Substitutions in a nanobody designed against a Corynebacterium sensory transduction regulator

The target was a bacterial sensory transduction regulator from Corynebacterium: MGLATITAQRLRDVAYALGGNISHDEAVTRIWFDTVVIECQYFEEQQVLDIHGIWRPLIRGPIQNEVIAAVHDYNRNYLEPDLIFEFEETHALIVGGRCALACASGLSDVQLADFMSQSIDFIRSAIAALEEEFPELIVMEER

The starting nanobody, numbered sequentially along its chain, was: QVQLQESGGGLVQAGGSLRLSCAASGNSFGLDVMGWYRQAPGKEREFVAAIYSDGDAFYADSVKGRFTISRDNAKNTVYLQMNSLKPEDTAVYYCASYYGRYWGQGTQVTVSS

Folding the sequences together gives this model.
């Protein structure tokens, strides 16, 4: 099994093999969990495979500062994923996690499936740690 | 997957009212936050209003007091009641969900003076 170029179709194929609630557009494959959505995309110009998870809670109010501190603390103690955050126009905080791989030479099917599976596990584990620390955020976002 | 369908646009005179609807379907996560953006010709798309699944609502300053966003969670439908319309409200109005990652096709609102 030789190396092949990463394509949106290969990402879809791996996602469907992993199972779960899958959707996609032309470039992005999404895997939906209860409190995290995983977005998989290959950026052709940068030659980077990107696995990005978005945590469901929209975080409002003073708790934002505690969540930001937890994100920084996680990143100091763990190599994967990179936890990230941004503010929406409503001033809500959105938190996610990212794993990326430079893969200009492409990946075999096994390598691609392994990277996607491992990245999803890293992101979900990091999000689970945040959920354990901030259980009040989950109740608001699970309906 | 999330799908959005706007309706209710049209031509209205200044000072009039119009009610937009957005019927949504798909993943409940993707429907937690729904809202409206608008784009006038030659301008960048701008935020109008958003509403969370718990009913909490947010508005751009330019529409506060004139527009009201609401949602019917049983029908997965979001409404934008637009009162005291002005010519500068003329735009294509887009329904959006999941932090703006899903967009409807847009509905034209034209306010004549």

All structures and binding outcomes described here were computed, and none was checked by experiment.

Round 1 combined p.Ser53Tyr in CDR2 with p.Tyr102Phe in CDR3, and predicted affinity rose. Ser53 had only grazed target Arg143, whereas the larger Tyr53 packed against it. Phe102 kept the contact with target Trp32 and added Arg30, while binder Tyr98 lost touch with Trp32. This round could not separate the two substitutions, and both entered the working design.

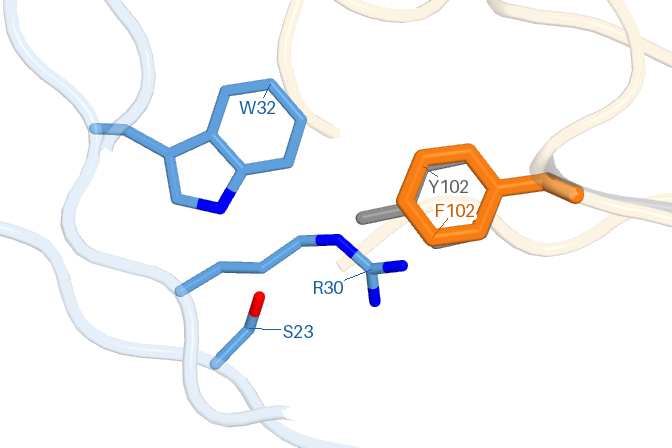
The p.Tyr102Phe site, with the old side chain in gray, the new one in orange and target Ser23, Arg30 and Trp32 in blue. Only one of the repeated predictions is pictured each time, with dashes for its possible hydrogen bonds; the text counts only contacts that most of the models share.

In round 2, p.Tyr53Ile was predicted to be neutral. Isoleucine gave up the packing against target Arg143 and found no stable replacement, which suggested that this contact contributed little. Tyr53 was retained.

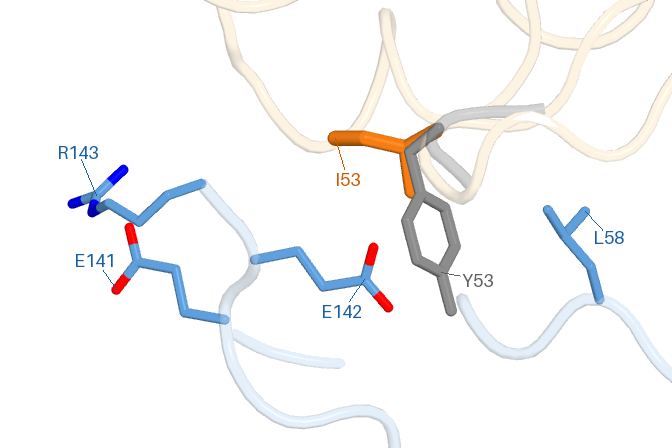
The p.Tyr53Ile site with target Leu58, Glu141, Glu142 and Arg143.

Round 3 tested p.Tyr53His, which was predicted to be strongly deleterious. The variant could not be placed reliably on the target, so no new contacts could be assigned. Since isoleucine had lost the target Arg143 contact harmlessly, the polarity of histidine was a likelier cause than missing packing.

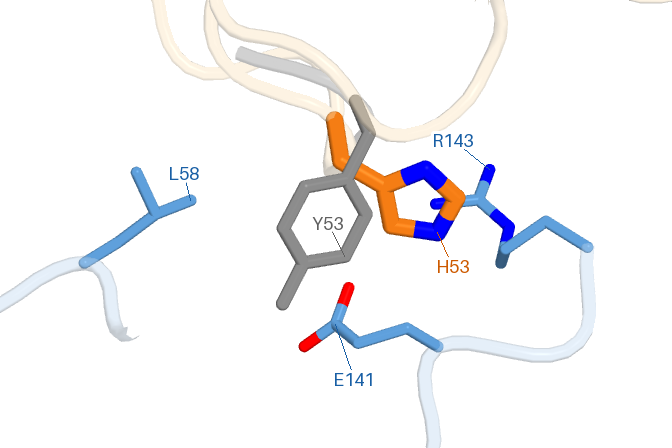
The p.Tyr53His variant overlaid on the working design's pose, with target Leu58, Glu141 and Arg143.

Round 4 introduced p.Asp32Lys in CDR1, and predicted affinity fell sharply. Asp32 had formed a salt bridge with target Arg56, and the variant had no dependable binding geometry. Reversing the charge presumably turned that attraction into repulsion.

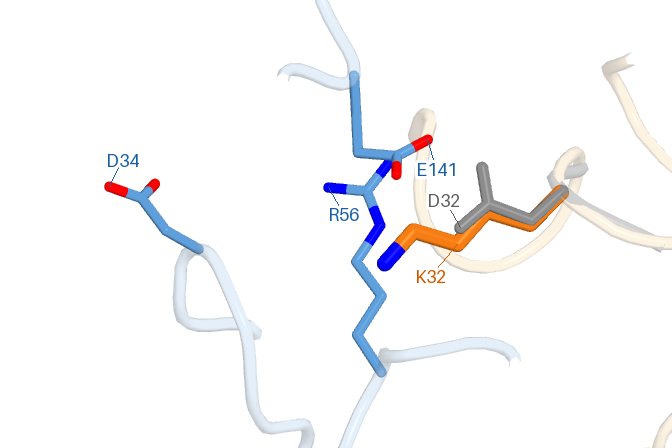
The p.Asp32Lys variant overlaid on the working design's pose, with target Asp34, Arg56 and Glu141.

With p.Tyr53Lys in round 5, the nanobody was predicted to bind far worse. No credible complex emerged, but the substitution put a positive charge where tyrosine had rested against target Arg143. Taken with histidine and isoleucine, this suggested that the site accepted hydrophobic side chains more readily than polar, basic ones.

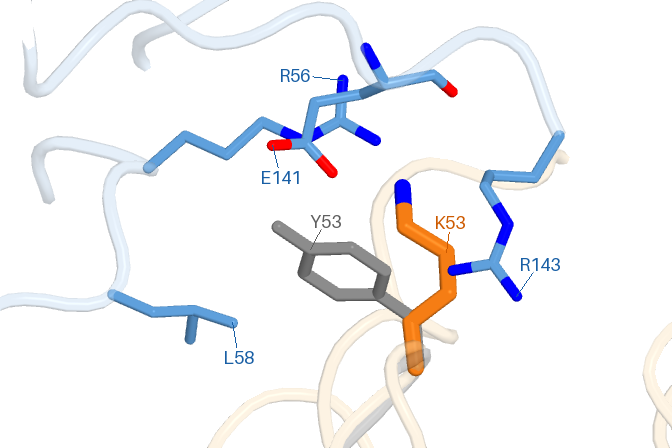
The p.Tyr53Lys variant overlaid on the working design's pose, with target Arg56, Leu58, Glu141 and Arg143.

The substitution in round 6, p.Asp32Asn, was predicted to weaken binding greatly, and the nanobody's placement became uncertain. Asparagine resembles aspartate in size and can form hydrogen bonds, but lacks the charge for a salt bridge with target Arg56. The negative charge itself therefore appeared to matter, and Asp32 stayed.

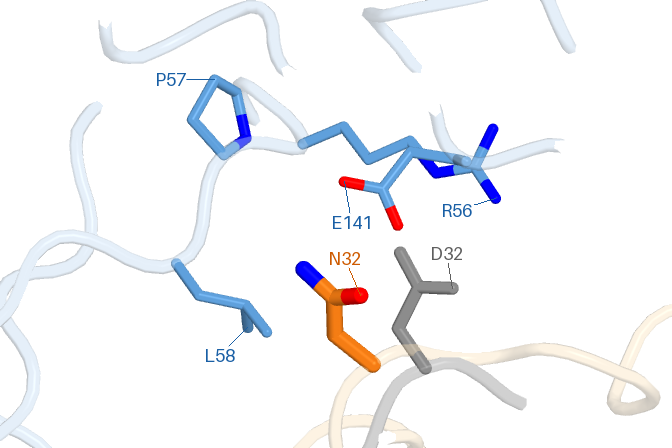
The p.Asp32Asn variant overlaid on the working design's pose, with target Arg56, Pro57, Leu58 and Glu141.

In round 7, p.Tyr52Glu in CDR2 was predicted to be beneficial. Tyr52 had lain against target loop residues Leu58, Arg60 and Thr90, hydrogen bonding to the last. Glu52 kept the Leu58 contact and formed a salt bridge with Arg60, replacing those made by binder Asp54 and Asp56. Binder Phe58 also came against target Arg60, while binder Tyr98 left target Val37. Position 52 may have offered a better-placed partner for the arginine, and Glu52 joined the working design.

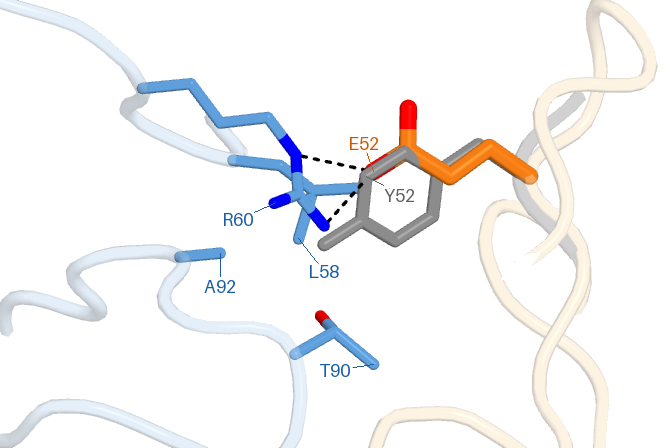
The p.Tyr52Glu site with target Leu58, Arg60, Thr90 and Ala92.

Round 8 brought p.Asn27Arg in CDR1, which was predicted to be very harmful. Asn27 had sat against target Trp32, and the variant yielded no trustworthy arrangement of the complex. A long, charged side chain may have fitted poorly beside that ring, although there were no contacts to confirm this.

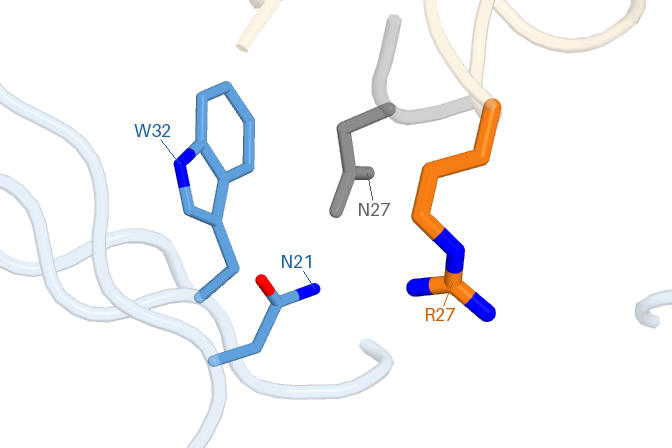
The p.Asn27Arg variant overlaid on the working design's pose, with target Asn21 and Trp32.

After p.Tyr53Leu in round 9, predicted affinity was essentially unchanged. Leu53 touched target Glu141 instead of Arg143. Binder Tyr98 gained a hydrogen bond to the target Arg56 backbone and contacts with target Leu58 and Ile94, while binder Tyr99 lost Leu58. As with isoleucine, a hydrophobic replacement seemed acceptable here, but the working design kept tyrosine.

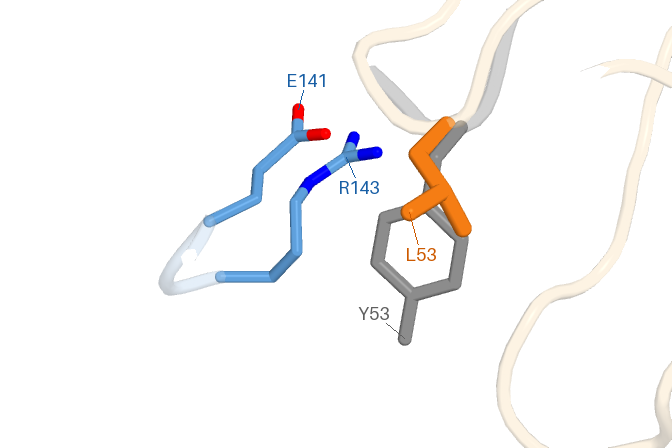
The p.Tyr53Leu site with target Glu141 and Arg143.

Round 10 paired p.Phe58Thr in CDR2 with p.Tyr99Met in CDR3, and the variant was predicted to bind worse. Thr58 still met target Thr90 but no longer reached Arg60. Met99 retained target Ile94 and exchanged Leu58 and Glu88 for Ile54, and binder Tyr98 regained target Val37. Losing either broad aromatic surface could have been responsible, and neither substitution was kept.

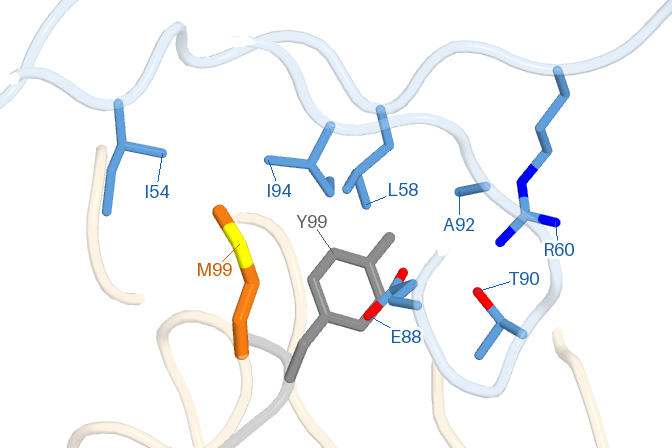
The p.Tyr99Met site with target residues including Ile54, Leu58, Glu88 and Ile94.

In round 11, p.Asp32Thr lowered predicted affinity steeply. Asp32 by then formed salt bridges with both Arg56 and Arg143 of the target, whereas Thr32 offered only a hydrogen bond to Arg56. In line with the asparagine result, a neutral polar group apparently could not stand in for a carboxylate between these arginines.

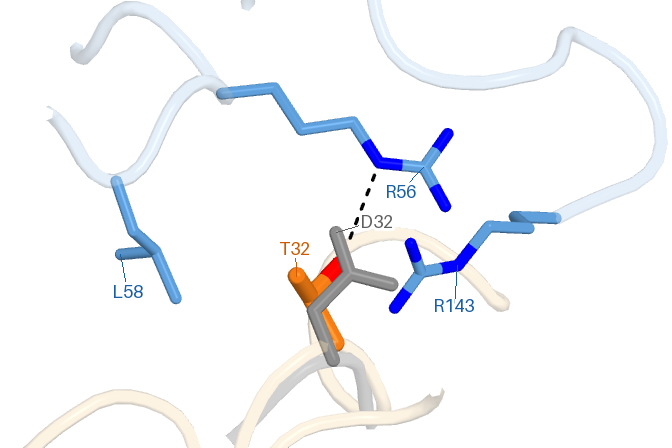
The p.Asp32Thr site with target Arg56, Leu58 and Arg143.

Round 12 examined p.Tyr98Arg in CDR3, which was predicted to be severely deleterious. Tyr98 had packed against target Ile54, and the variant's position on the target could not be resolved. One plausible reason was the cost of burying a charge on a hydrophobic surface close to target Arg56.

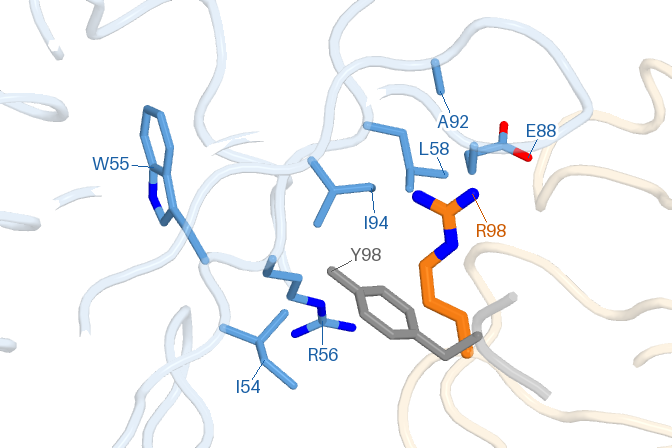
The p.Tyr98Arg variant overlaid on the working design's pose, with target residues including Ile54, Arg56, Leu58 and Ile94.

Together, p.Phe29Ile in CDR1 and p.Tyr98Gly in CDR3 were predicted to weaken binding drastically in round 13. Phe29 had contacted target Trp32, Thr35, Val36, Val37 and Arg56, and Tyr98 had covered target Ile54. No reliable complex remained. Shrinking one side chain and removing the other probably stripped away much nonpolar packing, but their individual shares were unknown.

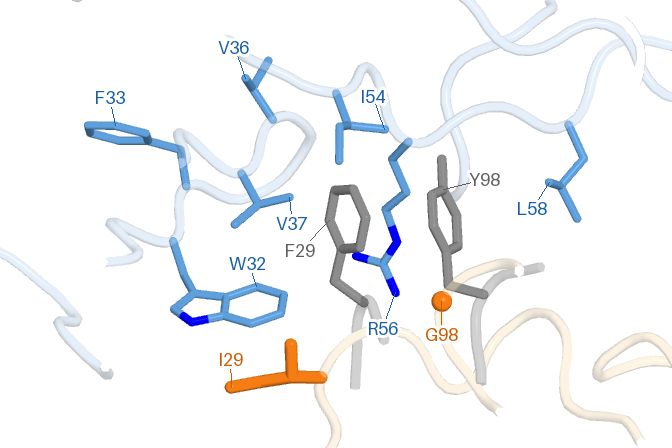
The variant carrying p.Phe29Ile and p.Tyr98Gly overlaid on the working design's pose, with target residues including Trp32, Val36, Val37, Ile54 and Arg56.

Round 14 introduced p.Tyr99Phe, which was predicted to strengthen binding. Phe99 preserved the contacts with target Leu58, Glu88 and Ile94 and added Thr90. Binder Tyr98 gained a hydrogen bond to the target Arg56 backbone and contact with Leu58. Binder Asp32 also settled against Arg56, although binder Phe29 lost target Thr35. Removing the hydroxyl while keeping the ring may have let CDR3 sit better on this partly hydrophobic patch. Phe99 was carried into the working design.

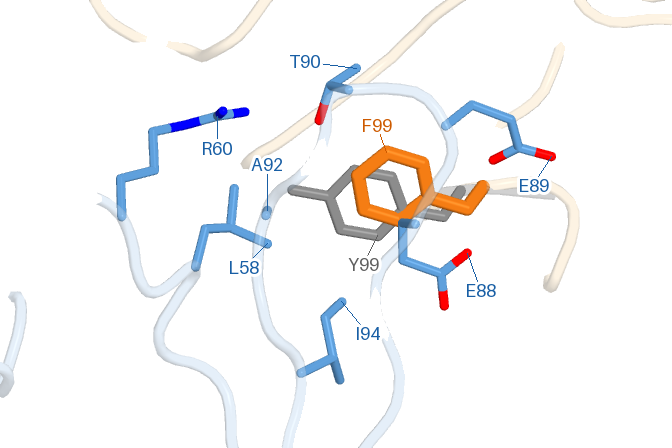
The p.Tyr99Phe site with target residues including Leu58, Glu88, Thr90 and Ile94.

When p.Ser28His in CDR1 and p.Phe58Gln in CDR2 were combined in round 15, predicted affinity fell. Ser28 had made a backbone hydrogen bond with target Arg56 and touched Arg143, whereas His28 merely brushed Arg56. Gln58 held target Thr90 but lost Arg60, as Thr58 had done, and binder Phe29 recovered target Thr35. Either the added bulk at position 28 or the missing ring at 58 could have explained the decline, and both were discarded.

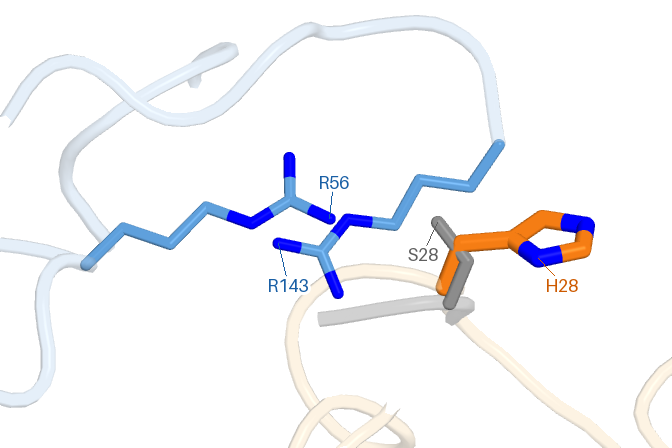
The p.Ser28His site with target Arg56 and Arg143.

The round 16 pair, p.Phe29Ala and p.Asp32Ala, was predicted to be highly harmful and left no well-defined binding mode. Methyl groups could hardly replace the packing of Phe29 against target Trp32, Val36, Val37 and Arg56, or the salt bridges from Asp32 to target Arg56 and Arg143. Earlier rounds implied that losing Asp32 could suffice, so the separate importance of Phe29 remained unsettled.

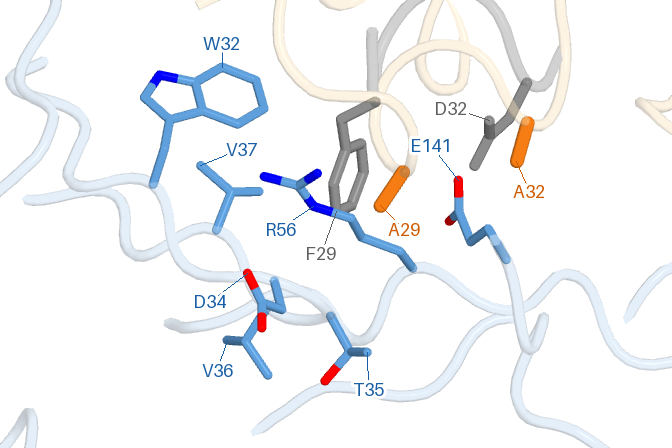
The p.Phe29Ala and p.Asp32Ala sites with target residues including Trp32, Val36, Val37, Arg56 and Glu141.

In round 17, the reversion p.Phe102Tyr was predicted to be deleterious. Both rings lay against target Arg30 and Trp32, and binder Phe29 regained target Thr35, so the contacts did not explain the difference. The comparison did isolate a predicted preference for Phe102 in this background, and it was retained.

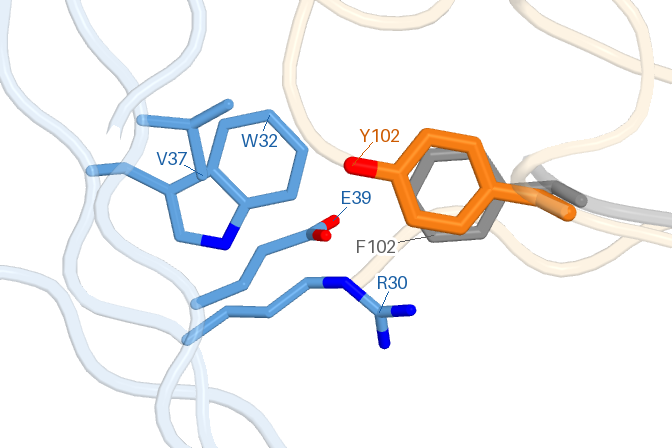
The p.Phe102Tyr site with target Arg30, Trp32, Val37 and Glu39.

The best design overall was the working design from round 14, carrying p.Tyr52Glu, p.Ser53Tyr, p.Tyr99Phe and p.Tyr102Phe. It was predicted to bind far better than the starting nanobody, with moderate confidence in the modelled interface.

Its sequence was: QVQLQESGGGLVQAGGSLRLSCAASGNSFGLDVMGWYRQAPGKEREFVAAIEYDGDAFYADSVKGRFTISRDNAKNTVYLQMNSLKPEDTAVYYCASYFGRFWGQGTQVTVSS

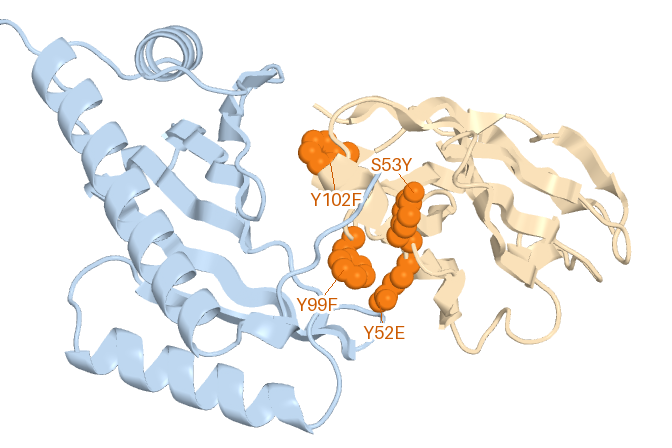
The whole final complex, with the target in pale blue, the nanobody in pale orange and the side chains that differ from the start as orange spheres.

Overall, the predictions favored a binder that met the target's loop arginines with acidic side chains and its hydrophobic surfaces with aromatic rings. The clearest preference was for binder Asp32 between target Arg56 and Arg143, joined by Glu52 opposite target Arg60. Phenylalanine was favored over tyrosine at position 99, against target Leu58 and Ile94, and at 102, against target Arg30 and Trp32. Tyr98 was much preferred to arginine, and position 53 accepted tyrosine, isoleucine or leucine. Keeping Ser28, Phe29 and Phe58 was supported only by paired substitutions, while contacts such as binder Tyr37 with target Glu89 and binder Arg101 with target Glu39 went untested. The predictions argued against neutralizing or reversing the charge at binder position 32, placing arginine at 27 or 98, placing lysine or histidine at 53 and, less certainly, giving up the aromatic rings at 29, 58 and 99.